Antibody replacements against an Amycolatopsis SRPBCC domain-containing protein

The starting design is an antibody Fv whose light chain lies across arginine-rich strands of the target, an SRPBCC domain-containing protein from Amycolatopsis, while its heavy chain meets neighbouring loops. Nothing here is measured: every structure and every effect on binding is a model's prediction.

Target sequence: MPYPPERLWAFLVSKEGAEIWLGPGAELPRERGAVYETANGTTGEIRSFHEGDRIRLTWRPKDWDHDSTMQVTVSGTGQKSTLRFHQEWLSGPEERAGQRAYWKDVTERVVAALAER

Starting design: VH: EVQLQESGPSLVKPSQTLSLTCSVTGDSIRRNIWSWIRKFPGNKLEYMGYITGEGDTYYHPSLKSRISITRDTSKNQHYLQLSSVTTEDTATYYCANLSRGYWGEGTLVTVSA VL: DIVLTQSPATLSVTPGDSVSLSCRASQSVYEDLHWYQQKSHESPRLLIKYASVLMSGIPSRFSGSGSGTDFTLSINSVETEDFGMYFCQQDVTPPVTFGGGTKLEIK

In silico complex, binder last:
């Protein structure tokens, strides 16, 4: 992305940014062990939070009967940054494909939102 | 208060199927992930697999051909079956909800001729 | 599979001593490393999750630290009820694995 990693990070942890990747109504906690819930029923718990670097959390959409883990990472230097989503504990190929599509859409929405600022 | 209790035979002959029951009280097994773990002589712990509230399973690859985890939500129980056992399957078997740190008391199963 | 290597295998101490138990992972587990205590004839008891978050009801003399591949469980002023086995566990990626354990025993 053609943005400093600090700017990308600041957006991702903001209210507007968190609502894009976690879900509507999300408030992203920073403390390990803190829980979150979105308006569309996604729930989880913070595993680690490294300011400006990465967040790891559990991820369970409303209709799922299991947790997964999600890692979002921001990296880069100067005016260039990289946004990466990595997810584990998915139940199979169909769920993996659905989540790949979800994170692609999230990435596009983050790019669009940053371009408008 | 959530409690988990394992039950089943303590002695199984080689080549037979090991069958255990986990009875859960204080929570519904329709929620969360419920795991089976075993502890070998010498204190080595091995994760065996889980079942979800809707019945989806995950099995450790080394056990995949021999393991089955099932449930009965009306009894609030889940079950472990391990086929074709050998003396190397002698262990204390636990059921657990790992994310919440709840473990059953464990049951020793000895595989012996 | 991610291998967790615990050291020492046995640690002999006098009540009142402070101790540190080590867990090393064969690859990064970030902070997805958890600590259990298991006393004789009891089930494992979750002490610490996410490397450093103390579980409710666990005495404050227990603490955890580390990230990535190197983790430490510390017990300040060991009490007689603390003797037993201690295990680390990771769940960063399947399968879940456990360390080989450290036995904390009275000197």
């Amino acid at each position: 992305m053609p943005y400093p990693p600090e700017r990308l990070w600041a957006f991702l942890v903001s209210k507007e940014g968190a609502e894009i990747w976690l879900g509507p109504g999300a408030e992203l906690p920073r403390e390990r062990g803190a829980v979150y819930e979105t308006a569309n029923g996604t729930t989880g718990e913070i595993r680690s939070f490294h300011e400006g670097d990465r967040i790891r959390l559990t991820w369970r959409p409303k209709d799922w009967d299991h947790d997964s883990t999600m890692q979002v990472t921001v990296s880069g230097t100067g005016q260039k940054s990289t946004l990466r989503f990595h997810q584990e504990w998915l139940s199979g190929p169909e769920e993996r494909a659905g989540q790949r599509a979800y994170w692609k859409d999230v990435t596009e929405r983050v790019v669009a939102a940053l371009a408008e600022r | 208060e959530v409690q988990l209790q394992e039950s089943g035979p303590s002695l199984v002959k080689p080549s037979q199927t090991l069958s255990l029951t986990c009875s859960v009280t204080g929570d519904s097994i329709r929620r969360n992930i419920w795991s089976w773990i075993r502890k070998f002589p010498g204190n080595k712990l091995e994760y065996m697999g889980y079942i979800t509230g809707e019945g989806d399973t995950y099995y450790h690859p080394s056990l995949k051909s021999r393991i089955s985890i099932t449930r009965d939500t009306s009894k609030n129980q889940h079950y472990l079956q391990l086929s074709s056992v050998t003396t190397e399957d002698t262990a204390t078997y636990y059921c657990a909800n790992l994310s919440r740190g709840y473990w059953g008391e464990g049951t020793l199963v000895t595989v012996s001729a | 599979d991610i291998v967790l290597t615990q050291s020492p295998a046995t640690l002999s101490v006098t009540p009142g001593d402070s101790v540190s138990l080590s867990c090393r992972a064969s690859q990064s587990v970030y902070e997805d490393l958890h600590w259990y205590q298991q006393k004789s004839h009891e089930s494992p008891r979750l002490l610490i999750k996410y490397a450093s978050v103390l579980m409710s009801g666990i005495p404050s003399r227990f603490s955890g630290s580390g990230s990535g591949t190197d983790f430490t469980l510390s017990i300040n002023s060991v009490e007689t009820e603390d003797f037993g086995m201690y295990f680390c566990q990771q769940d960063v990626t399947p399968p879940v694995t456990f360390g080989g354990g450290t036995k904390l025993e009275i000197k």

Antibody residues carry H: (heavy) or L: (light) and are numbered sequentially along each chain; target residues have no prefix. Acidic light-chain residues pair with Arg47, Arg54 and Arg56, heavy-chain loops meet Asp65 and His66, and both chains touch Trp89. Each variant is made from and compared with the working design, the best so far.

(1) Statement: H:p.Asp56Asn would impair recognition of the target. True? Prediction: Not true; recognition stays about steady. In CDR-H2, H:Asp56 lies near the similarly negative Asp65. Neutral asparagine removes that pairing but makes no lasting contact, suggesting the repulsion costs little. The aspartate stays.

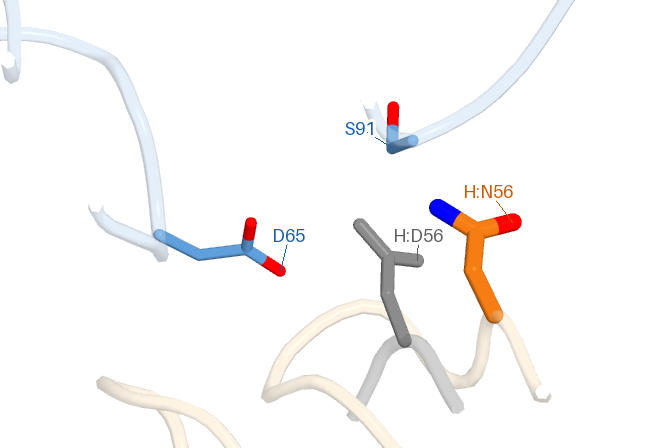
H:p.Asp56Asn, old side chain gray and new orange, with target Asp65 and Ser91 in blue. Each close-up shows one of several predicted models, with close polar atoms joined by dashes; a bond that most other predictions lack is treated as absent in the text.

(2) True or false: L:p.Pro94Ser makes the antibody a weaker binder? Prediction: True, much weaker. L:Pro94 in CDR-L3 rests against Trp89, and with serine the antibody cannot be placed reliably. Proline, which is retained, probably supplies both a nonpolar surface and a firm loop shape.

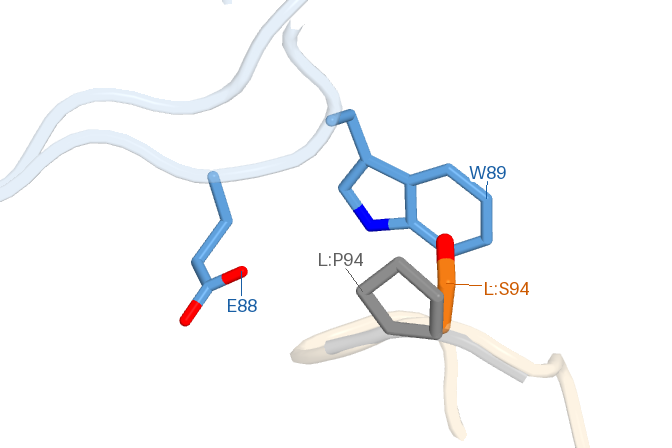
L:p.Pro94Ser overlaid on the earlier pose, with Glu88 and Trp89.

(3) If we swap in L:p.Thr93Tyr, does the antibody hold the target any differently? Prediction: Yes, it loses much of its hold. L:Thr93 in CDR-L3 hydrogen-bonds to Glu88, whereas the variant finds no convincing placement and is dropped. The large ring may crowd this spot.

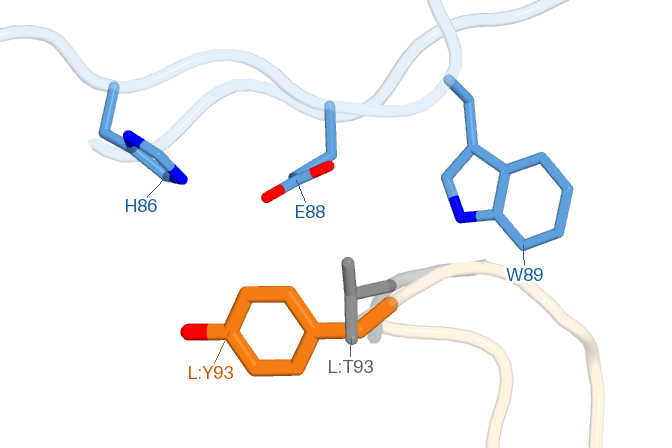
L:p.Thr93Tyr overlaid on the earlier pose, with His86, Glu88 and Trp89.

(4) Do H:p.Gly53Asp, L:p.Asp32Ser, L:p.Lys49Met and L:p.Asp91Glu together compromise binding? Prediction: Yes, severely. In the working design, H:Gly53 grazes Asp65, and salt bridges join L:Asp32 to Arg47 and Arg56, framework L:Lys49 to Glu45, and L:Asp91 to Arg47. The variant has no dependable bound structure and is discarded. Lost charge pairing is a plausible cause, though no single replacement can be blamed.

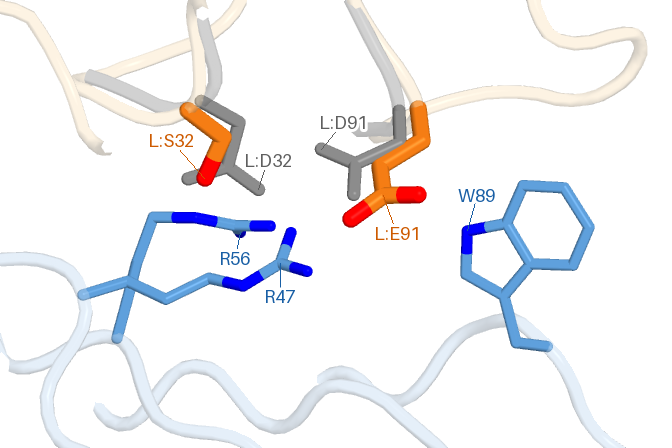
L:p.Asp32Ser and L:p.Asp91Glu overlaid on the earlier pose, with Arg47, Arg56 and Trp89.

(5) Does L:p.Asp32Gly help or hurt? Prediction: It hurts greatly. Glycine removes the CDR-L1 carboxylate bridging Arg47 and Arg56, and the antibody's position becomes uncertain. These neighbouring positive charges appear to need an acidic partner, so aspartate stays.

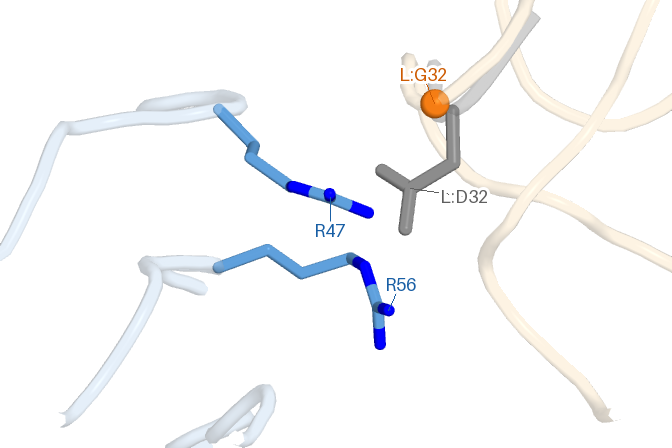
L:p.Asp32Gly overlaid on the earlier pose, with Arg47 and Arg56.

(6) Statement: L:p.Tyr30Trp would impair recognition. True? Prediction: True, recognition is impaired. Either ring at this CDR-L1 position lies against Arg54, Arg56 and Gln71, so the contacts do not explain the loss. The bulkier indole may fit less comfortably. Tyrosine is kept.

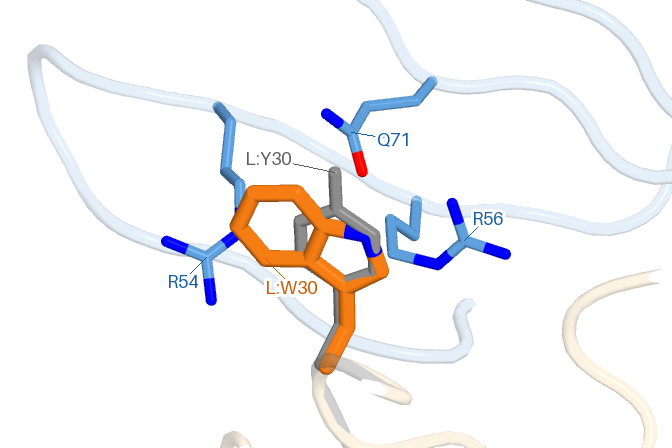
L:p.Tyr30Trp with Arg54, Arg56 and Gln71.

(7) True or false: L:p.Thr93Gly makes the antibody a weaker binder? Prediction: False, it becomes stronger. The hydrogen bond to Glu88 disappears, and glycine only brushes Glu88 and Trp89. Given the tyrosine result, room or backbone freedom may matter more here than that bond. This becomes the working design.

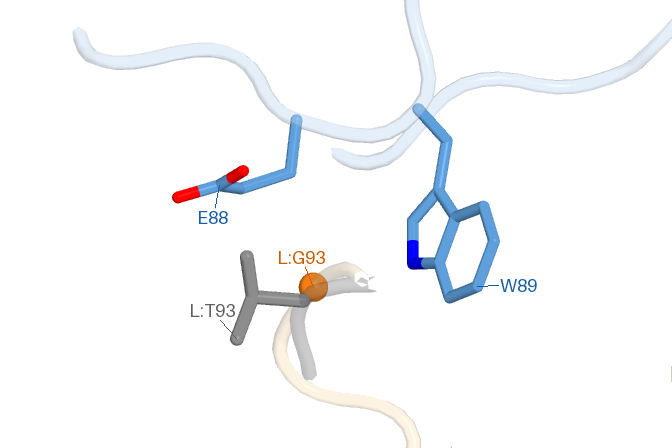
L:p.Thr93Gly with Glu88 and Trp89.

(8) If we swap in H:p.Tyr50Phe, does the antibody hold on any differently? Prediction: Not really; much as before. Both rings at this CDR-H2 position press against Trp89, so the hydroxyl seems dispensable. Elsewhere, H:Arg31 comes near the likewise positive Arg60. The replacement is not adopted.

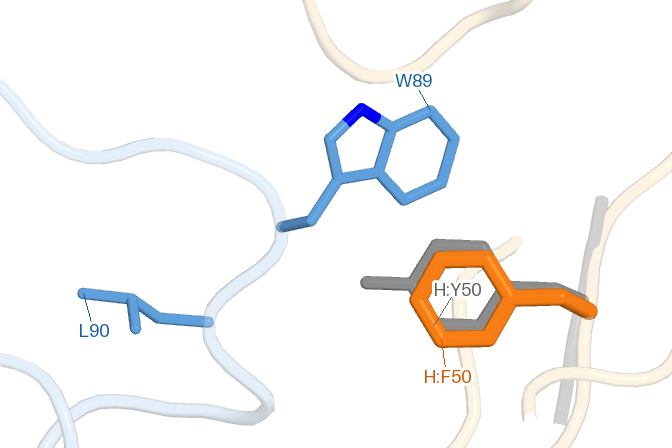
H:p.Tyr50Phe with Trp89 and Leu90.

(9) Do H:p.Arg31Ile, L:p.Tyr50Glu, L:p.Val53Leu and L:p.Asp91Gln compromise binding relative to the working design? Prediction: Yes, badly. Beforehand, H:Arg31 skims Asp65 and L:Val53 touches Arg32. L:Tyr50 in CDR-L2 covers Gly33 and Arg47 and hydrogen-bonds to Arg32 and Glu45. The variant's contacts cannot be trusted, but glutamate could repel Glu45, and glutamine lacks the charge that pairs L:Asp91 with Arg47. The effects cannot be separated, and none of these replacements is kept.

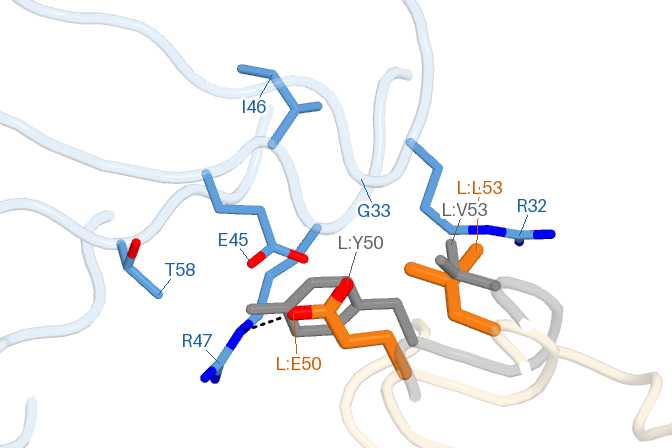
L:p.Tyr50Glu and L:p.Val53Leu with Arg32, Gly33, Glu45 and Arg47.

(10) Does combining H:p.Gly53Leu, H:p.Asp56Ser, L:p.Asp32Pro and L:p.Asp91Leu help or hurt? Prediction: It hurts greatly. In the working design, H:Gly53 makes a backbone hydrogen bond with Asp65, H:Asp56 grazes Ser91, and both light-chain aspartates pair with Arg47. No reliable complex emerges, and the variant is set aside. Losing those light-chain charges is a likely contributor, though leucine or proline could also distort a loop.

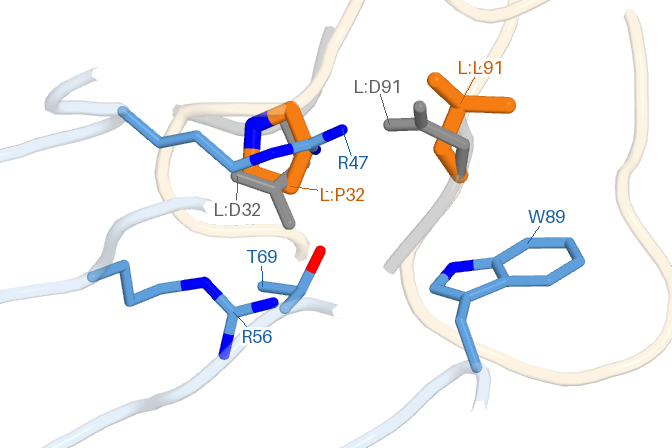
L:p.Asp32Pro and L:p.Asp91Leu overlaid on the earlier pose, with Arg47, Arg56 and Trp89.

(11) Statement: H:p.Ile33Ala would impair recognition. True? Prediction: Not true; recognition improves. H:Ile33 in CDR-H1 leans on His66, while alanine scarcely reaches it or Asp65. However, H:Thr52 now meets His66, H:Arg31 gains a backbone hydrogen bond with Arg60, and L:Tyr50 settles against Arg32. Less bulk may let the surrounding loops seat better. The replacement is carried forward.

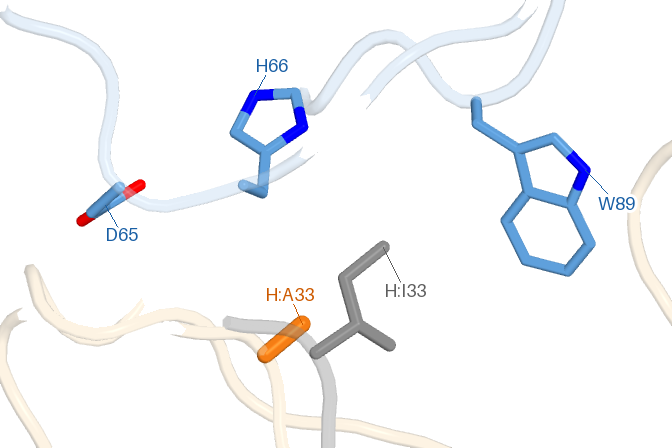
H:p.Ile33Ala with Asp65, His66 and Trp89.

(12) True or false: L:p.Tyr30Ala weakens binding? Prediction: True, by a large margin. Alanine removes the ring lying against Arg54, Arg56 and Gln71, leaving the bound arrangement in doubt. Flat arginine groups often stack on aromatic rings, which a methyl group probably cannot replace. Tyrosine stays.

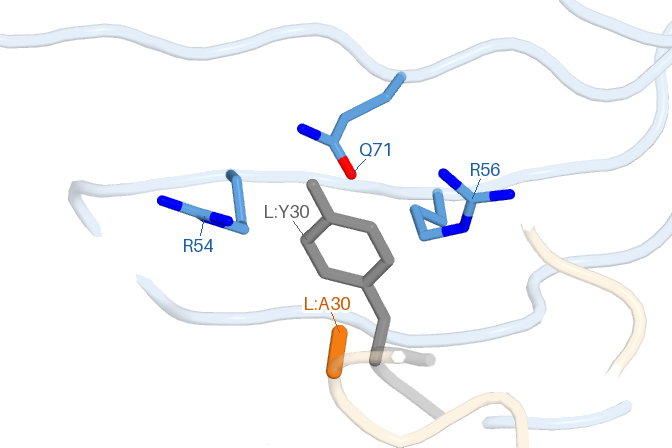
L:p.Tyr30Ala with Arg54, Arg56 and Gln71.

(13) If we swap in H:p.Ala33Ser, H:p.Glu54Ala, L:p.Tyr30Trp and L:p.Glu31Ser, does the hold change? Prediction: Yes, it loosens sharply. Beforehand, H:Ala33 grazes Asp65 and His66, and H:Glu54 contacts Asp65 despite their like charges. L:Glu31 touches Arg32, hydrogen-bonds to Ser48 and His50, and forms a salt bridge with Arg54. The variant cannot be positioned with confidence and is dropped. L:Trp30 is already unfavorable alone, and losing the L:Glu31 network may add to the cost.

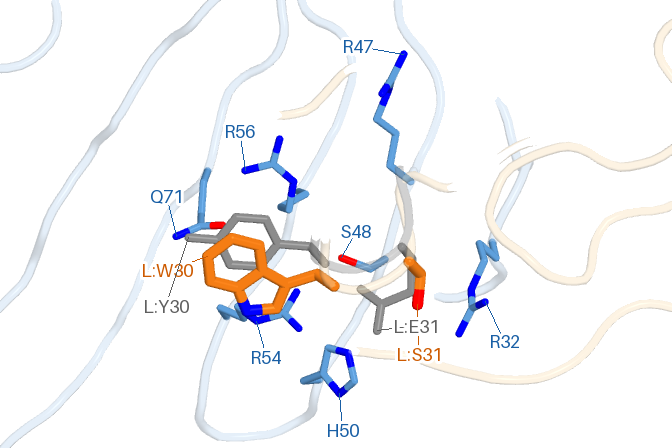
L:p.Glu31Ser and L:p.Tyr30Trp overlaid on the earlier pose, with Ser48, His50, Arg54 and Arg56.

(14) Does L:p.Tyr30Phe compromise binding? Prediction: No, it roughly matches the working design. Phenylalanine keeps the contacts with Arg54, Arg56 and Gln71, although L:Val53 loses touch with Gly33. The ring appears to matter more than its hydroxyl. The working design is unchanged.

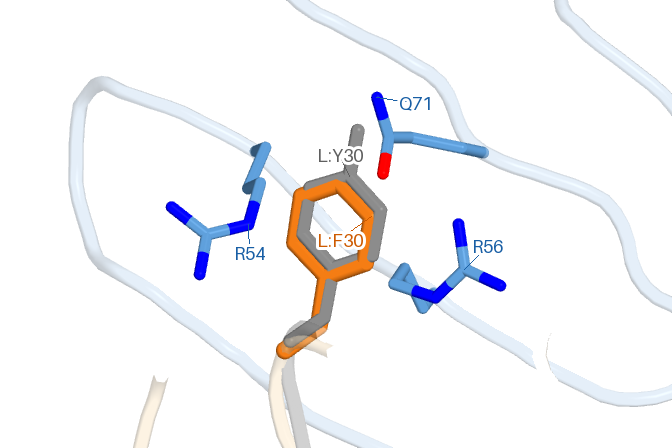
L:p.Tyr30Phe with Arg54, Arg56 and Gln71.

(15) Does L:p.Asp32Val help or hurt? Prediction: It hurts severely. Valine cannot form the salt bridges to Arg47 and Arg56, and no trustworthy placement results. Since both glycine and this roughly aspartate-sized residue fare poorly, missing charge is the likeliest explanation. Aspartate remains.

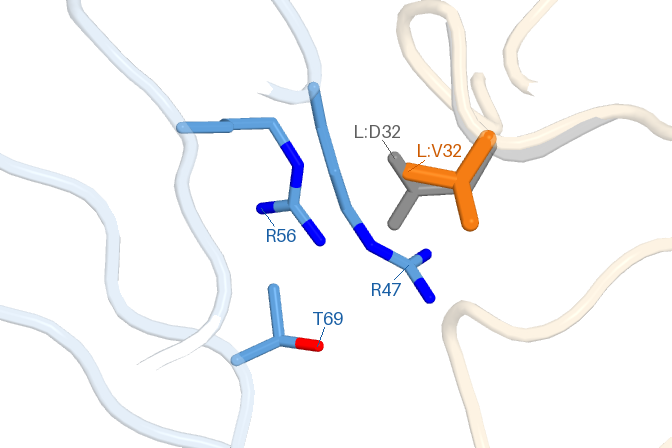
L:p.Asp32Val overlaid on the earlier pose, with Arg47, Arg56 and Thr69.

(16) Statement: H:p.Asp56Ser, H:p.Leu98Phe, H:p.Ser99His and L:p.Val96Ala together would impair recognition. True? Prediction: Not true; recognition improves. In CDR-H3, H:Ser99 only brushes Asp67, whereas histidine lies against Trp89; neither H:Leu98 nor H:Phe98 makes steady target contact. L:Ala96 keeps valine's contact with Trp89, and framework H:Tyr47 now reaches that ring too. H:Asp56 by now hydrogen-bonds to Ser91, which serine merely grazes. Fuller enclosure of Trp89 may explain the gain, but no replacement can be credited alone. All are carried forward.

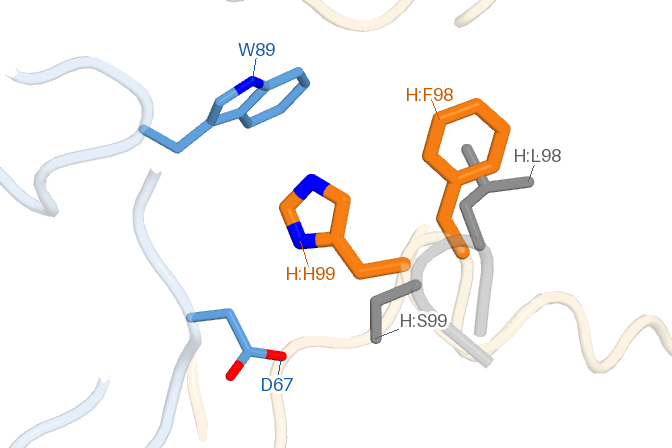
H:p.Ser99His and H:p.Leu98Phe with Asp67 and Trp89.

The best design overall is variant 16, carrying H:p.Ile33Ala, H:p.Asp56Ser, H:p.Leu98Phe, H:p.Ser99His, L:p.Thr93Gly and L:p.Val96Ala. It is predicted to bind far better than the start, with a confidently modelled interface.

Final design: VH: EVQLQESGPSLVKPSQTLSLTCSVTGDSIRRNAWSWIRKFPGNKLEYMGYITGEGSTYYHPSLKSRISITRDTSKNQHYLQLSSVTTEDTATYYCANFHRGYWGEGTLVTVSA VL: DIVLTQSPATLSVTPGDSVSLSCRASQSVYEDLHWYQQKSHESPRLLIKYASVLMSGIPSRFSGSGSGTDFTLSINSVETEDFGMYFCQQDVGPPATFGGGTKLEIK

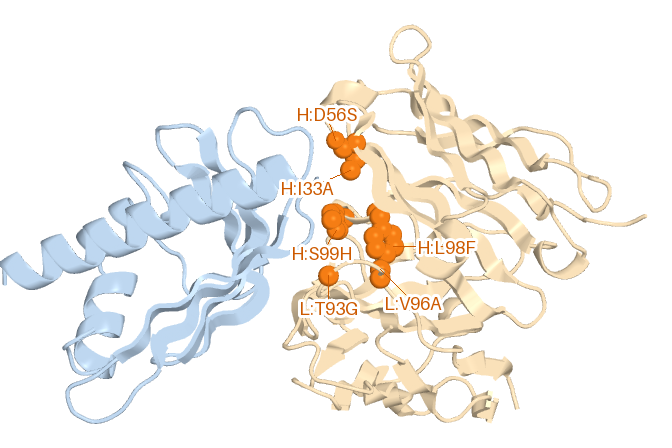
The final complex, target pale blue and antibody pale orange, with side chains that differ from the start as orange spheres.

What does this target want from a binder? The predictions favor acidic side chains facing its arginines. The clearest case is L:Asp32, with Arg47 and Arg56; support for L:Glu31 and L:Asp91 comes only from contacts and combined replacements, as it does for L:Lys49 and L:Tyr50 beside Glu45. They also favor tyrosine or phenylalanine at L:30, and a ring-rich enclosure for Trp89, formed here by L:Pro94, L:Ala96, H:Tyr47, H:Tyr50 and H:His99. Small residues do best at L:93 and H:33, even at the cost of a direct contact. The predictions argue against removing the charge at L:32, putting alanine or tryptophan at L:30, exchanging L:Pro94 for serine, or placing a bulky ring at L:93.